Interviewer: A cysteine sits in one helix of this site, and another helix is rich in glutamates. The target is the UPF0237 protein DEQ85_05000 from Bacillota, possibly just one domain of it, and the binder is a nanobody.

Target sequence: MKAIVTIVGKDQVGIIANVCSQLAACNINILEISQKIMDGFFTMMLVTDLSGCKQPLDEVSELLKTCAEGKTLSIRIQREDMFDAMYKL

Starting nanobody: DVQLVESGGGLVQPGGSLRLSCAASESIVSRYSMAWYRQGPGEQRELVAVILRSGFINYADSVKGRFTISRDNAKNMVYLLMSNLRPEDTAVYYCNRPSRKPWGQGTQVTVSS

Folding the sequences together gives this model.
């Protein structure tokens, strides 16, 4: 099962390292990384493989949100099939 | 409203140990993920340890191998056992559900020779 991690916000220092550490702790492999900085906004998408992850997706979501505590950031994780459905008009 | 009360802090020498306790006013420890955070002087609050509902545990790299998070569902308590303490562990320690407000008063830990 694949999932998309989306990070949006203005605080870039340490974000990538922290998110990657939390994903690694859950045995989640990062397959692709896409990042763009536009007018001060940081936007990053990670395509991840959850096949080795034993935690349910809602617990992974809780863990990732700890990375955004006290920062101007939004971090979400969504299943790839649900992510595709949401962005197909 | 759920109230969370931290305790167990104090002054300790480098290399020492402390056990912090977090008492919840309701039976939330078994139903929700719980975390310890800390905030040093002039610093942002940072995650120290998290225990998920499933029992999965993760630590900040700076405390891994020295700190142990645990919970007692029957007593509605969360603990942080801190060992081999260093001066840089000096902070106010808070417990909460991940990304939830409000914060409690916290408990001060001071590591000084």
């Amino acid at each position: 099962m694949k999932a998309i991690v989306t990070i949006v916000g203005k605080d870039q220092v340490g974000i990538i390292a922290n998110v990657c550490s939390q994903l690694a702790a859950c045995n989640i492999n990062i397959l692709e990384i896409s990042q763009k900085i536009m007018d001060g906004f940081f936007t990053m998408m990670l395509v991840t493989d959850l096949s080795g992850c034993k935690q349910p997706l809602d617990e992974v979501s809780e863990l990732l949100k700890t990375c955004a505590e006290g920062k101007t950031l939004s971090i979400r994780i969504q299943r790839e099939d649900m992510f595709d459905a949401m962005y197909k008009l | 409203d759920v109230q969370l009360v931290e305790s167990g802090g104090g002054l300790v020498q480098p290399g020492g140990s402390l056990r912090l306790s977090c008492a919840a006013s309701e039976s939330i420890v078994s139903r929700y993920s719980m975390a310890w955070y800390r905030q040093g002087p002039g610093e942002q609050r940072e995650l120290v340890a998290v225990i998920l509902r499933s029992g999965f545990i993760n630590y900040a790299d700076s405390v891994k191998g020295r700190f142990t998070i645990s919970r007692d569902n029957a007593k509605n308590m969360v603990y942080l056992l801190m060992s081999n303490l260093r001066p840089e562990d000096t902070a106010v320690y808070y417990c909460n559900r991940p990304s939830r407000k409000p914060w409690g008063q916290g408990t001060q830990v001071t590591v000084s020779s």

Numbering runs sequentially along each chain. How do the two meet?

Designer: The structures and binding outcomes here are all computed, and none is measured. The nanobody's CDR2 lies against target Q22, A25 and C26 in one helix, Q55 in a loop, and D58 and E59 in the acidic helix. CDR1, CDR3 and the framework meet target E62 and T66, further along that helix, and E69 in the loop beyond. Every change is made in the nanobody, and each mutant is compared with the template, the best design so far.

Interviewer: I claim that F56Y with P98H makes a better binder than the starting design. Agree or disagree?

Designer: Disagree; it is predicted to bind worse. F56 in CDR2 rests on target A25, C26 and Q55, and P98 in CDR3 on target T66. Both replacements add polarity at packing positions, but the mutant has no reliable pose, so I can't blame either one. The template stays.

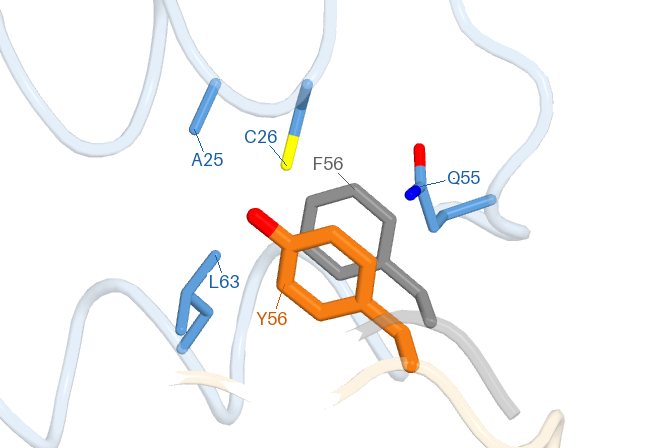
F56Y near target A25, C26, Q55 and L63, with the old side chain gray, the new one orange and target residues blue. These views use one predicted model apiece and draw its polar contacts as dashes; the text counts only contacts that most of the models share.

Interviewer: Is the mutant with Y32H, S54G and N58R an improvement?

Designer: Yes, a large predicted improvement, and it becomes the template. In CDR2, R58 keeps the hydrogen bond that asparagine makes to target Q22 and adds packing on target A25 and L63, plausibly through its long hydrocarbon stem. G54 gives up serine's side-chain hydrogen bond to target E59 but keeps the backbone one. Position 32 in CDR1 has no stable contact before or after. Arginine is the tempting explanation, though the three changes share the credit.

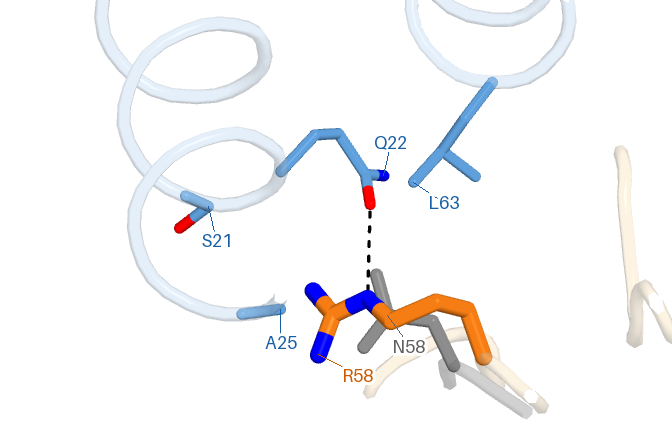
N58R beside target S21, Q22, A25 and L63.

Interviewer: What is your verdict on R53S, G54N and R58T together: a help, a hindrance or neither?

Designer: A severe hindrance in the prediction, so we keep the template. There, R53 in CDR2 forms salt bridges with target D58 and E59, G54 bonds to E59 through its backbone, and R58 spans target Q22, A25 and L63. The mutant can't be placed with confidence. Removing two long, positive side chains from an acidic site is a likely cause.

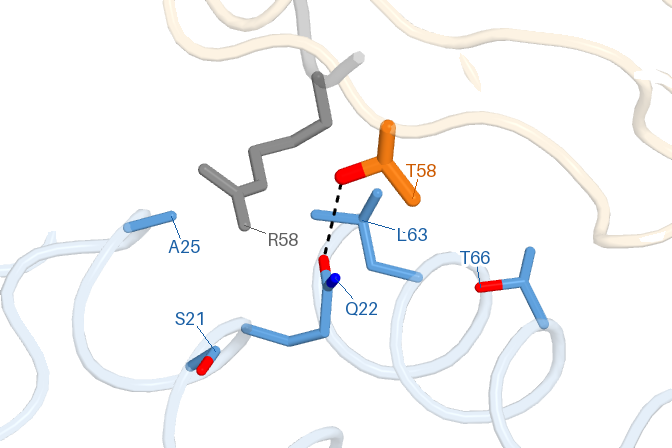
R58T with target S21, Q22, A25, L63 and T66.

Interviewer: Does combining F56Y, R58N and S99N damage the interface?

Designer: Yes, predicted binding suffers badly, and none is kept. N58 still bonds to target Q22 but loses the packing on A25 and L63, while framework L47 leaves target T66. Yet Y56 gains a hydrogen bond to the backbone of target A25. In CDR3, where S99 meets only target E69, N99 also bonds to the backbones of E62 and T66 and leans on K65. The new polar contacts may simply not repay the lost packing.

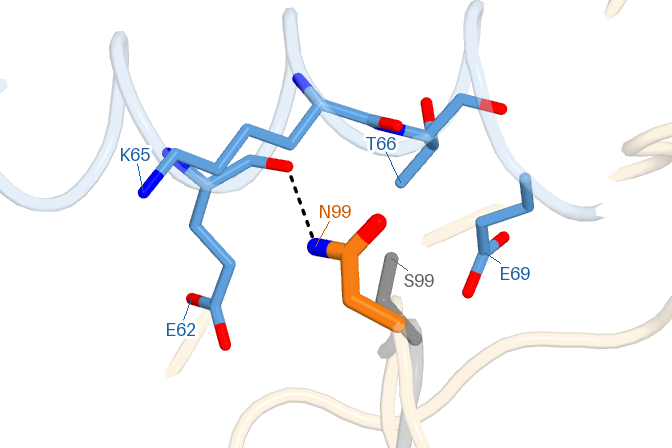
S99N among target E62, K65, T66 and E69.

Interviewer: Briefly: S33A and binding?

Designer: It improves predicted binding and joins the template. S33 in CDR1 hydrogen-bonds to target E62, whereas A33 packs against that glutamate and bonds to it through the backbone. Nanobody V50 now reaches target T66, L52 reaches L63 and P98 reaches E62, although S99 loses a hydrogen bond to E69. I infer that dropping the hydroxyl lets the surfaces settle closer.

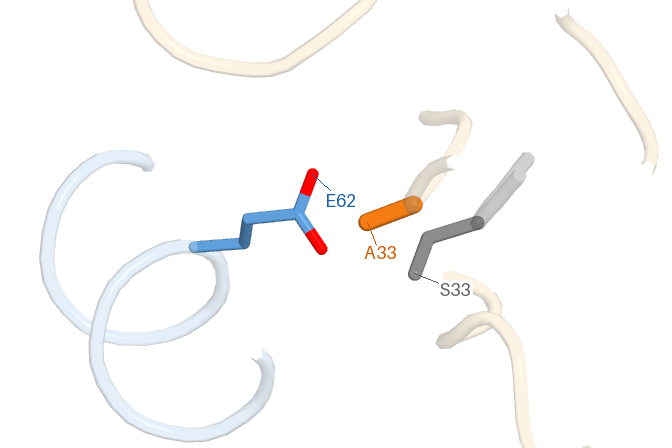
S33A next to target E62.

Interviewer: Does H32F make the nanobody stick better?

Designer: No, predicted binding stays roughly where it is, and H32 remains. Either ring only grazes target E62, which suggests that this position carries little load. Nanobody P98 loses its contact with target K65 at no apparent cost.

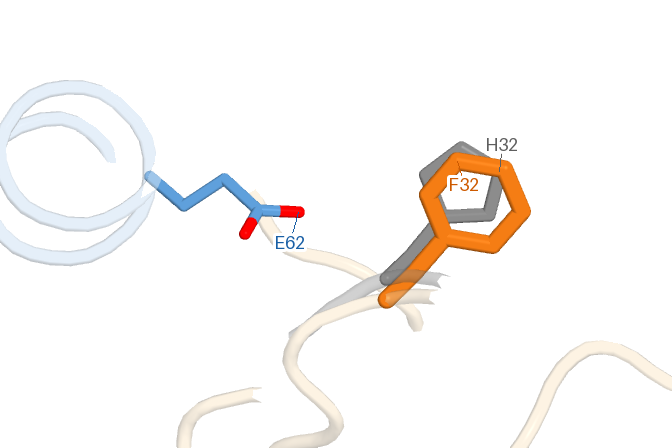
H32F next to target E62.

Interviewer: Suppose I say L52G gives a better binder. Do you agree?

Designer: I disagree; the model has it binding worse, so leucine stays. L52 in CDR2 lies against target E59 and L63, while glycine hardly reaches E59. The neighbours rearrange: nanobody H32, V50 and R53 gain contacts, but G54 loses its bond to target E59, F56 leaves Q55 and R58 leaves A25. Leucine probably both fills space and steadies the loop.

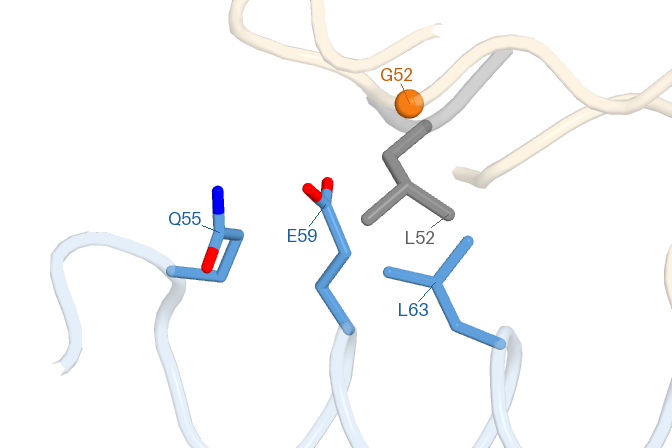
L52G with target Q55, E59 and L63.

Interviewer: Does A33R with R97N improve on the template?

Designer: No, it is predicted to be a big step backward, and both are dropped. R33 forms salt bridges with target E62 and E69 and touches T66, but alanine's backbone bond to E62 is gone. Nanobody P98 comes off target E62 and K65, and R53 stops packing on E59. In CDR3, R97 only brushes target E62, and N97 makes no lasting contact. Bulk at 33 may wedge the surfaces apart, though losing the charge at 97 could matter too.

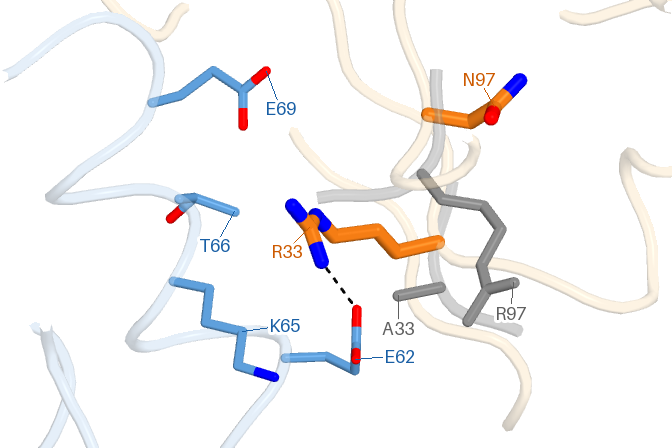
A33R and R97N with target E62, K65, T66 and E69.

Interviewer: And F56Y alone: help, hindrance or neither?

Designer: A major hindrance, as modelled, so F56 stays. Phenylalanine covers target A25, C26 and Q55, while tyrosine keeps only Q55. Nanobody R58 gains some packing on target Q22, evidently not enough. The extra hydroxyl seems to suit this largely nonpolar patch poorly. Even the earlier mutant in which it finds a hydrogen bond fares badly.

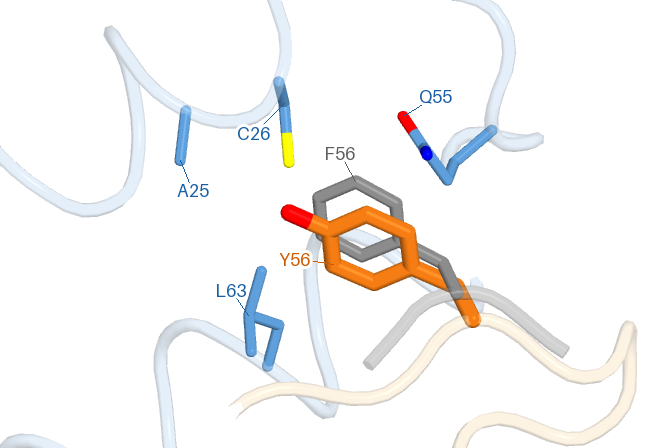
F56Y with target A25, C26, Q55 and L63.

Interviewer: Would V50S, F56S and S99N together harm the interface?

Designer: Yes, binding is expected to suffer greatly, and the template stands. V50 in CDR2 packs on target T66, F56 covers the patch around target C26, and S99 now rests on target K65. No convincing pose emerges for the mutant. Trading two hydrophobic side chains for serines may strip away too much packing, but the effects can't be separated.

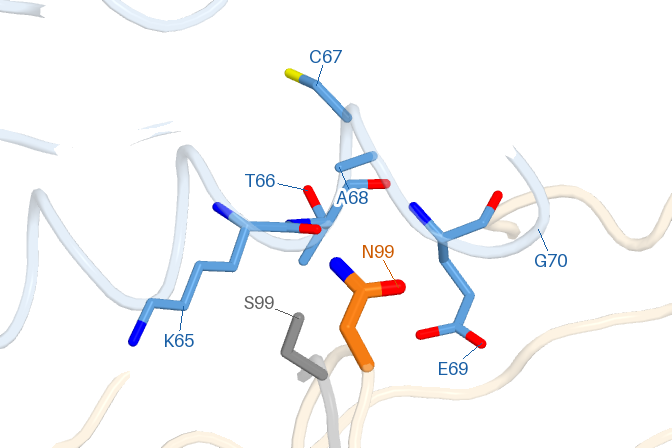
S99N laid onto the template's pose, with target K65, T66, C67, A68, E69 and G70.

Interviewer: In short, R53P and binding?

Designer: It sharply impairs predicted binding, so R53 stays. Arginine pairs with target D58 and E59 and also lies along E59, whereas the proline mutant has no dependable pose. Proline removes the charge and restricts the backbone, and either could upset CDR2.

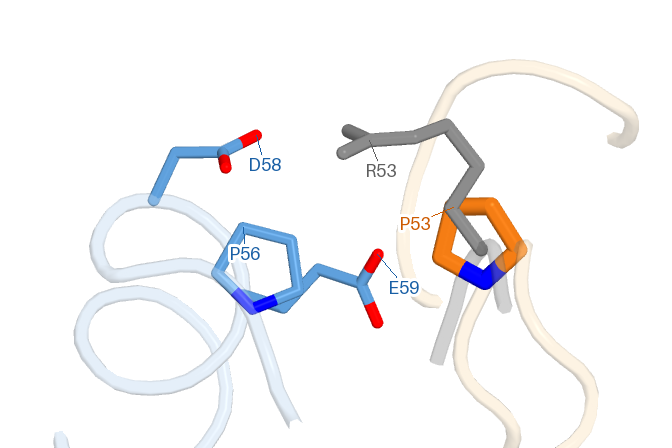
R53P laid onto the template's pose, with target P56, D58 and E59.

Interviewer: Do G54L and P98Q together tighten binding?

Designer: No, they make predicted binding much worse, and neither goes forward. G54 offers its backbone to target E59, and P98 nestles against target E62, K65 and T66. The mutant's placement is too uncertain to read contacts from. Leucine might crowd the CDR2 turn, and glutamine might loosen a shape that proline holds.

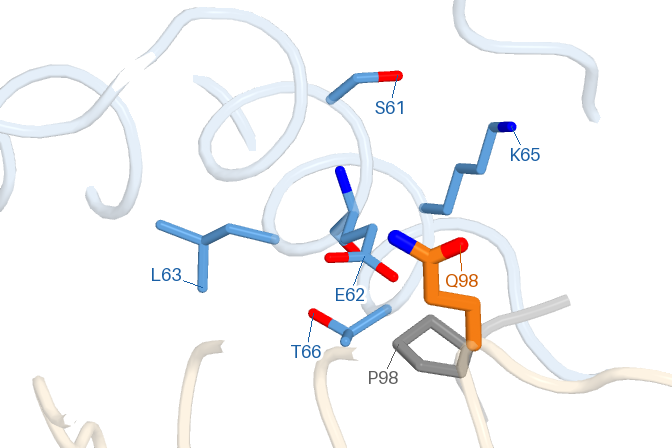
P98Q laid onto the template's pose, with target S61, E62, L63, K65 and T66.

Interviewer: My next claim is that L52Y with F56P beats the template. Agree or disagree?

Designer: Disagree; it is computed to bind far worse, and the template holds. The changes disturb both L52's contact with target E59 and L63 and F56's with target A25, C26 and Q55, and no trustworthy pose results. Tyrosine may be too bulky at 52, or proline may distort the loop.

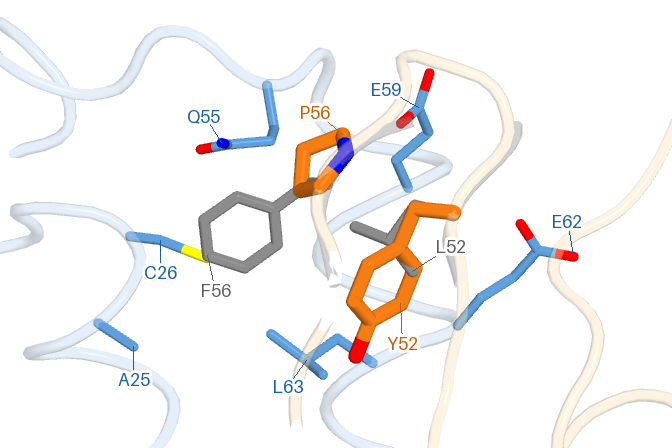
L52Y and F56P laid onto the template's pose, with target A25, C26, Q55, E59, E62 and L63.

Interviewer: Is F56L with S99D an improvement?

Designer: Yes, a predicted improvement, and this is the new template. D99 keeps serine's packing on target K65 and adds a salt bridge to it. L56 only skims target A25, C26, Q55 and L63, so firm aromatic packing appears dispensable. Nanobody H32 gains a hydrogen bond to target E62, while P98 lets go of K65. The charge pair is a plausible source of the gain, but neither change is seen alone.

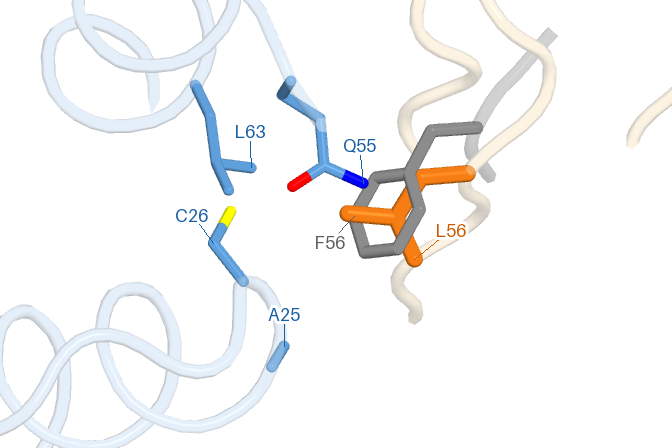
F56L with target A25, C26, Q55 and L63.

Interviewer: Your verdict on L52Y with R58K: help, hindrance or neither?

Designer: A serious predicted hindrance, so both are discarded. The template has L52 on target E59 and L63, and R58 on target Q22, A25 and L63; the mutant finds no credible pose. Lysine keeps the charge but lacks arginine's broad hydrogen-bonding tip. Still, both mutants carrying L52Y fare badly, so tyrosine could be responsible.

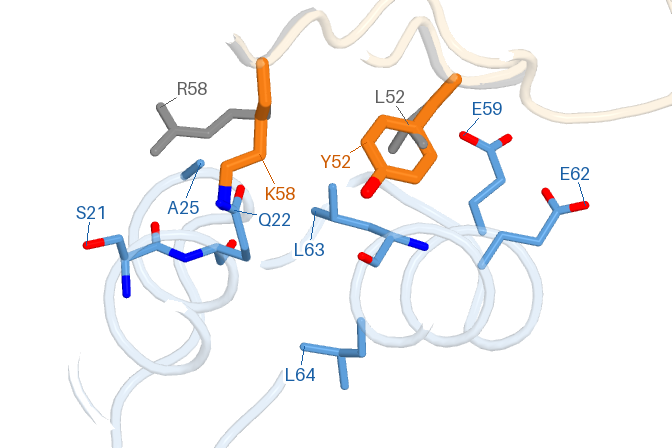
R58K and L52Y laid onto the template's pose, with target S21, Q22, A25, E59, E62, L63 and L64.

Interviewer: Does D99E damage the interface?

Designer: Yes, predicted binding suffers, and D99 stays. Glutamate still packs on target K65, but the salt bridge disappears. The charge is unchanged, so the extra methylene probably carries the carboxylate out of position.

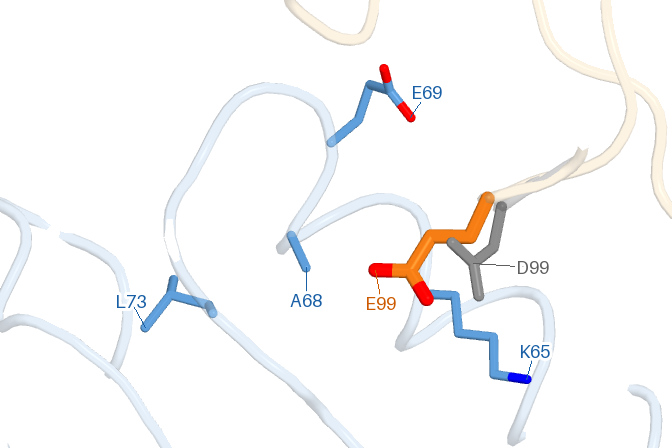
D99E with target K65, A68, E69 and L73.

Interviewer: Which design comes out best overall?

Designer: The one carrying Y32H, S33A, S54G, F56L, N58R and S99D. It is predicted to bind far better than the starting nanobody, though its modelled interface is only moderately confident.

Final sequence: DVQLVESGGGLVQPGGSLRLSCAASESIVSRHAMAWYRQGPGEQRELVAVILRGGLIRYADSVKGRFTISRDNAKNMVYLLMSNLRPEDTAVYYCNRPDRKPWGQGTQVTVSS

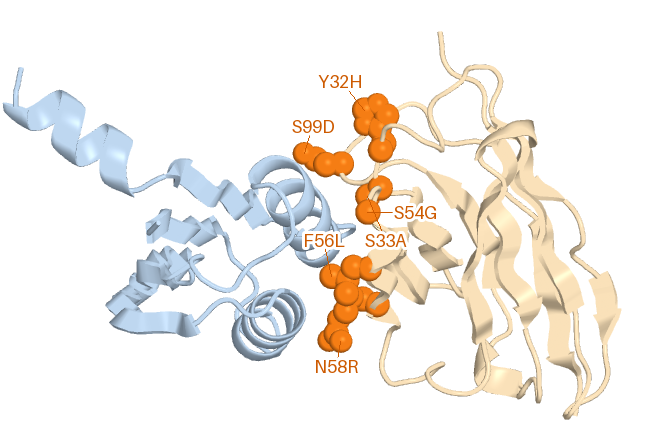
The whole final complex, with the target pale blue, the nanobody pale orange and side chains that differ from the start as orange spheres.

Interviewer: So what does this target want from a binder?

Designer: The predictions favor arginine at nanobody position 53 against target D58 and E59, and leucine at 52 over E59 and L63. They favor alanine at 33, close against target E62, and aspartate over glutamate at 99, facing K65. With less certainty, because these changes come in groups, they favor glycine at 54, arginine at 58 across target Q22, A25 and L63, and proline at 98 on E62 and T66.

Position 56 appears to suit a nonpolar side chain, leucine or phenylalanine, while 32 accepts histidine or phenylalanine. Nanobody L47 and V50 cover target T66, and framework Y37, R45 and W103 meet E69, with Q44 on G70; those framework residues are never varied.

The predictions argue against tyrosine at 56, proline at 53 and glycine at 52, and they cast suspicion on bulky residues at 33 and 52. Extra hydrogen bonds or salt bridges are no guarantee of better predicted binding when the packing around them is lost.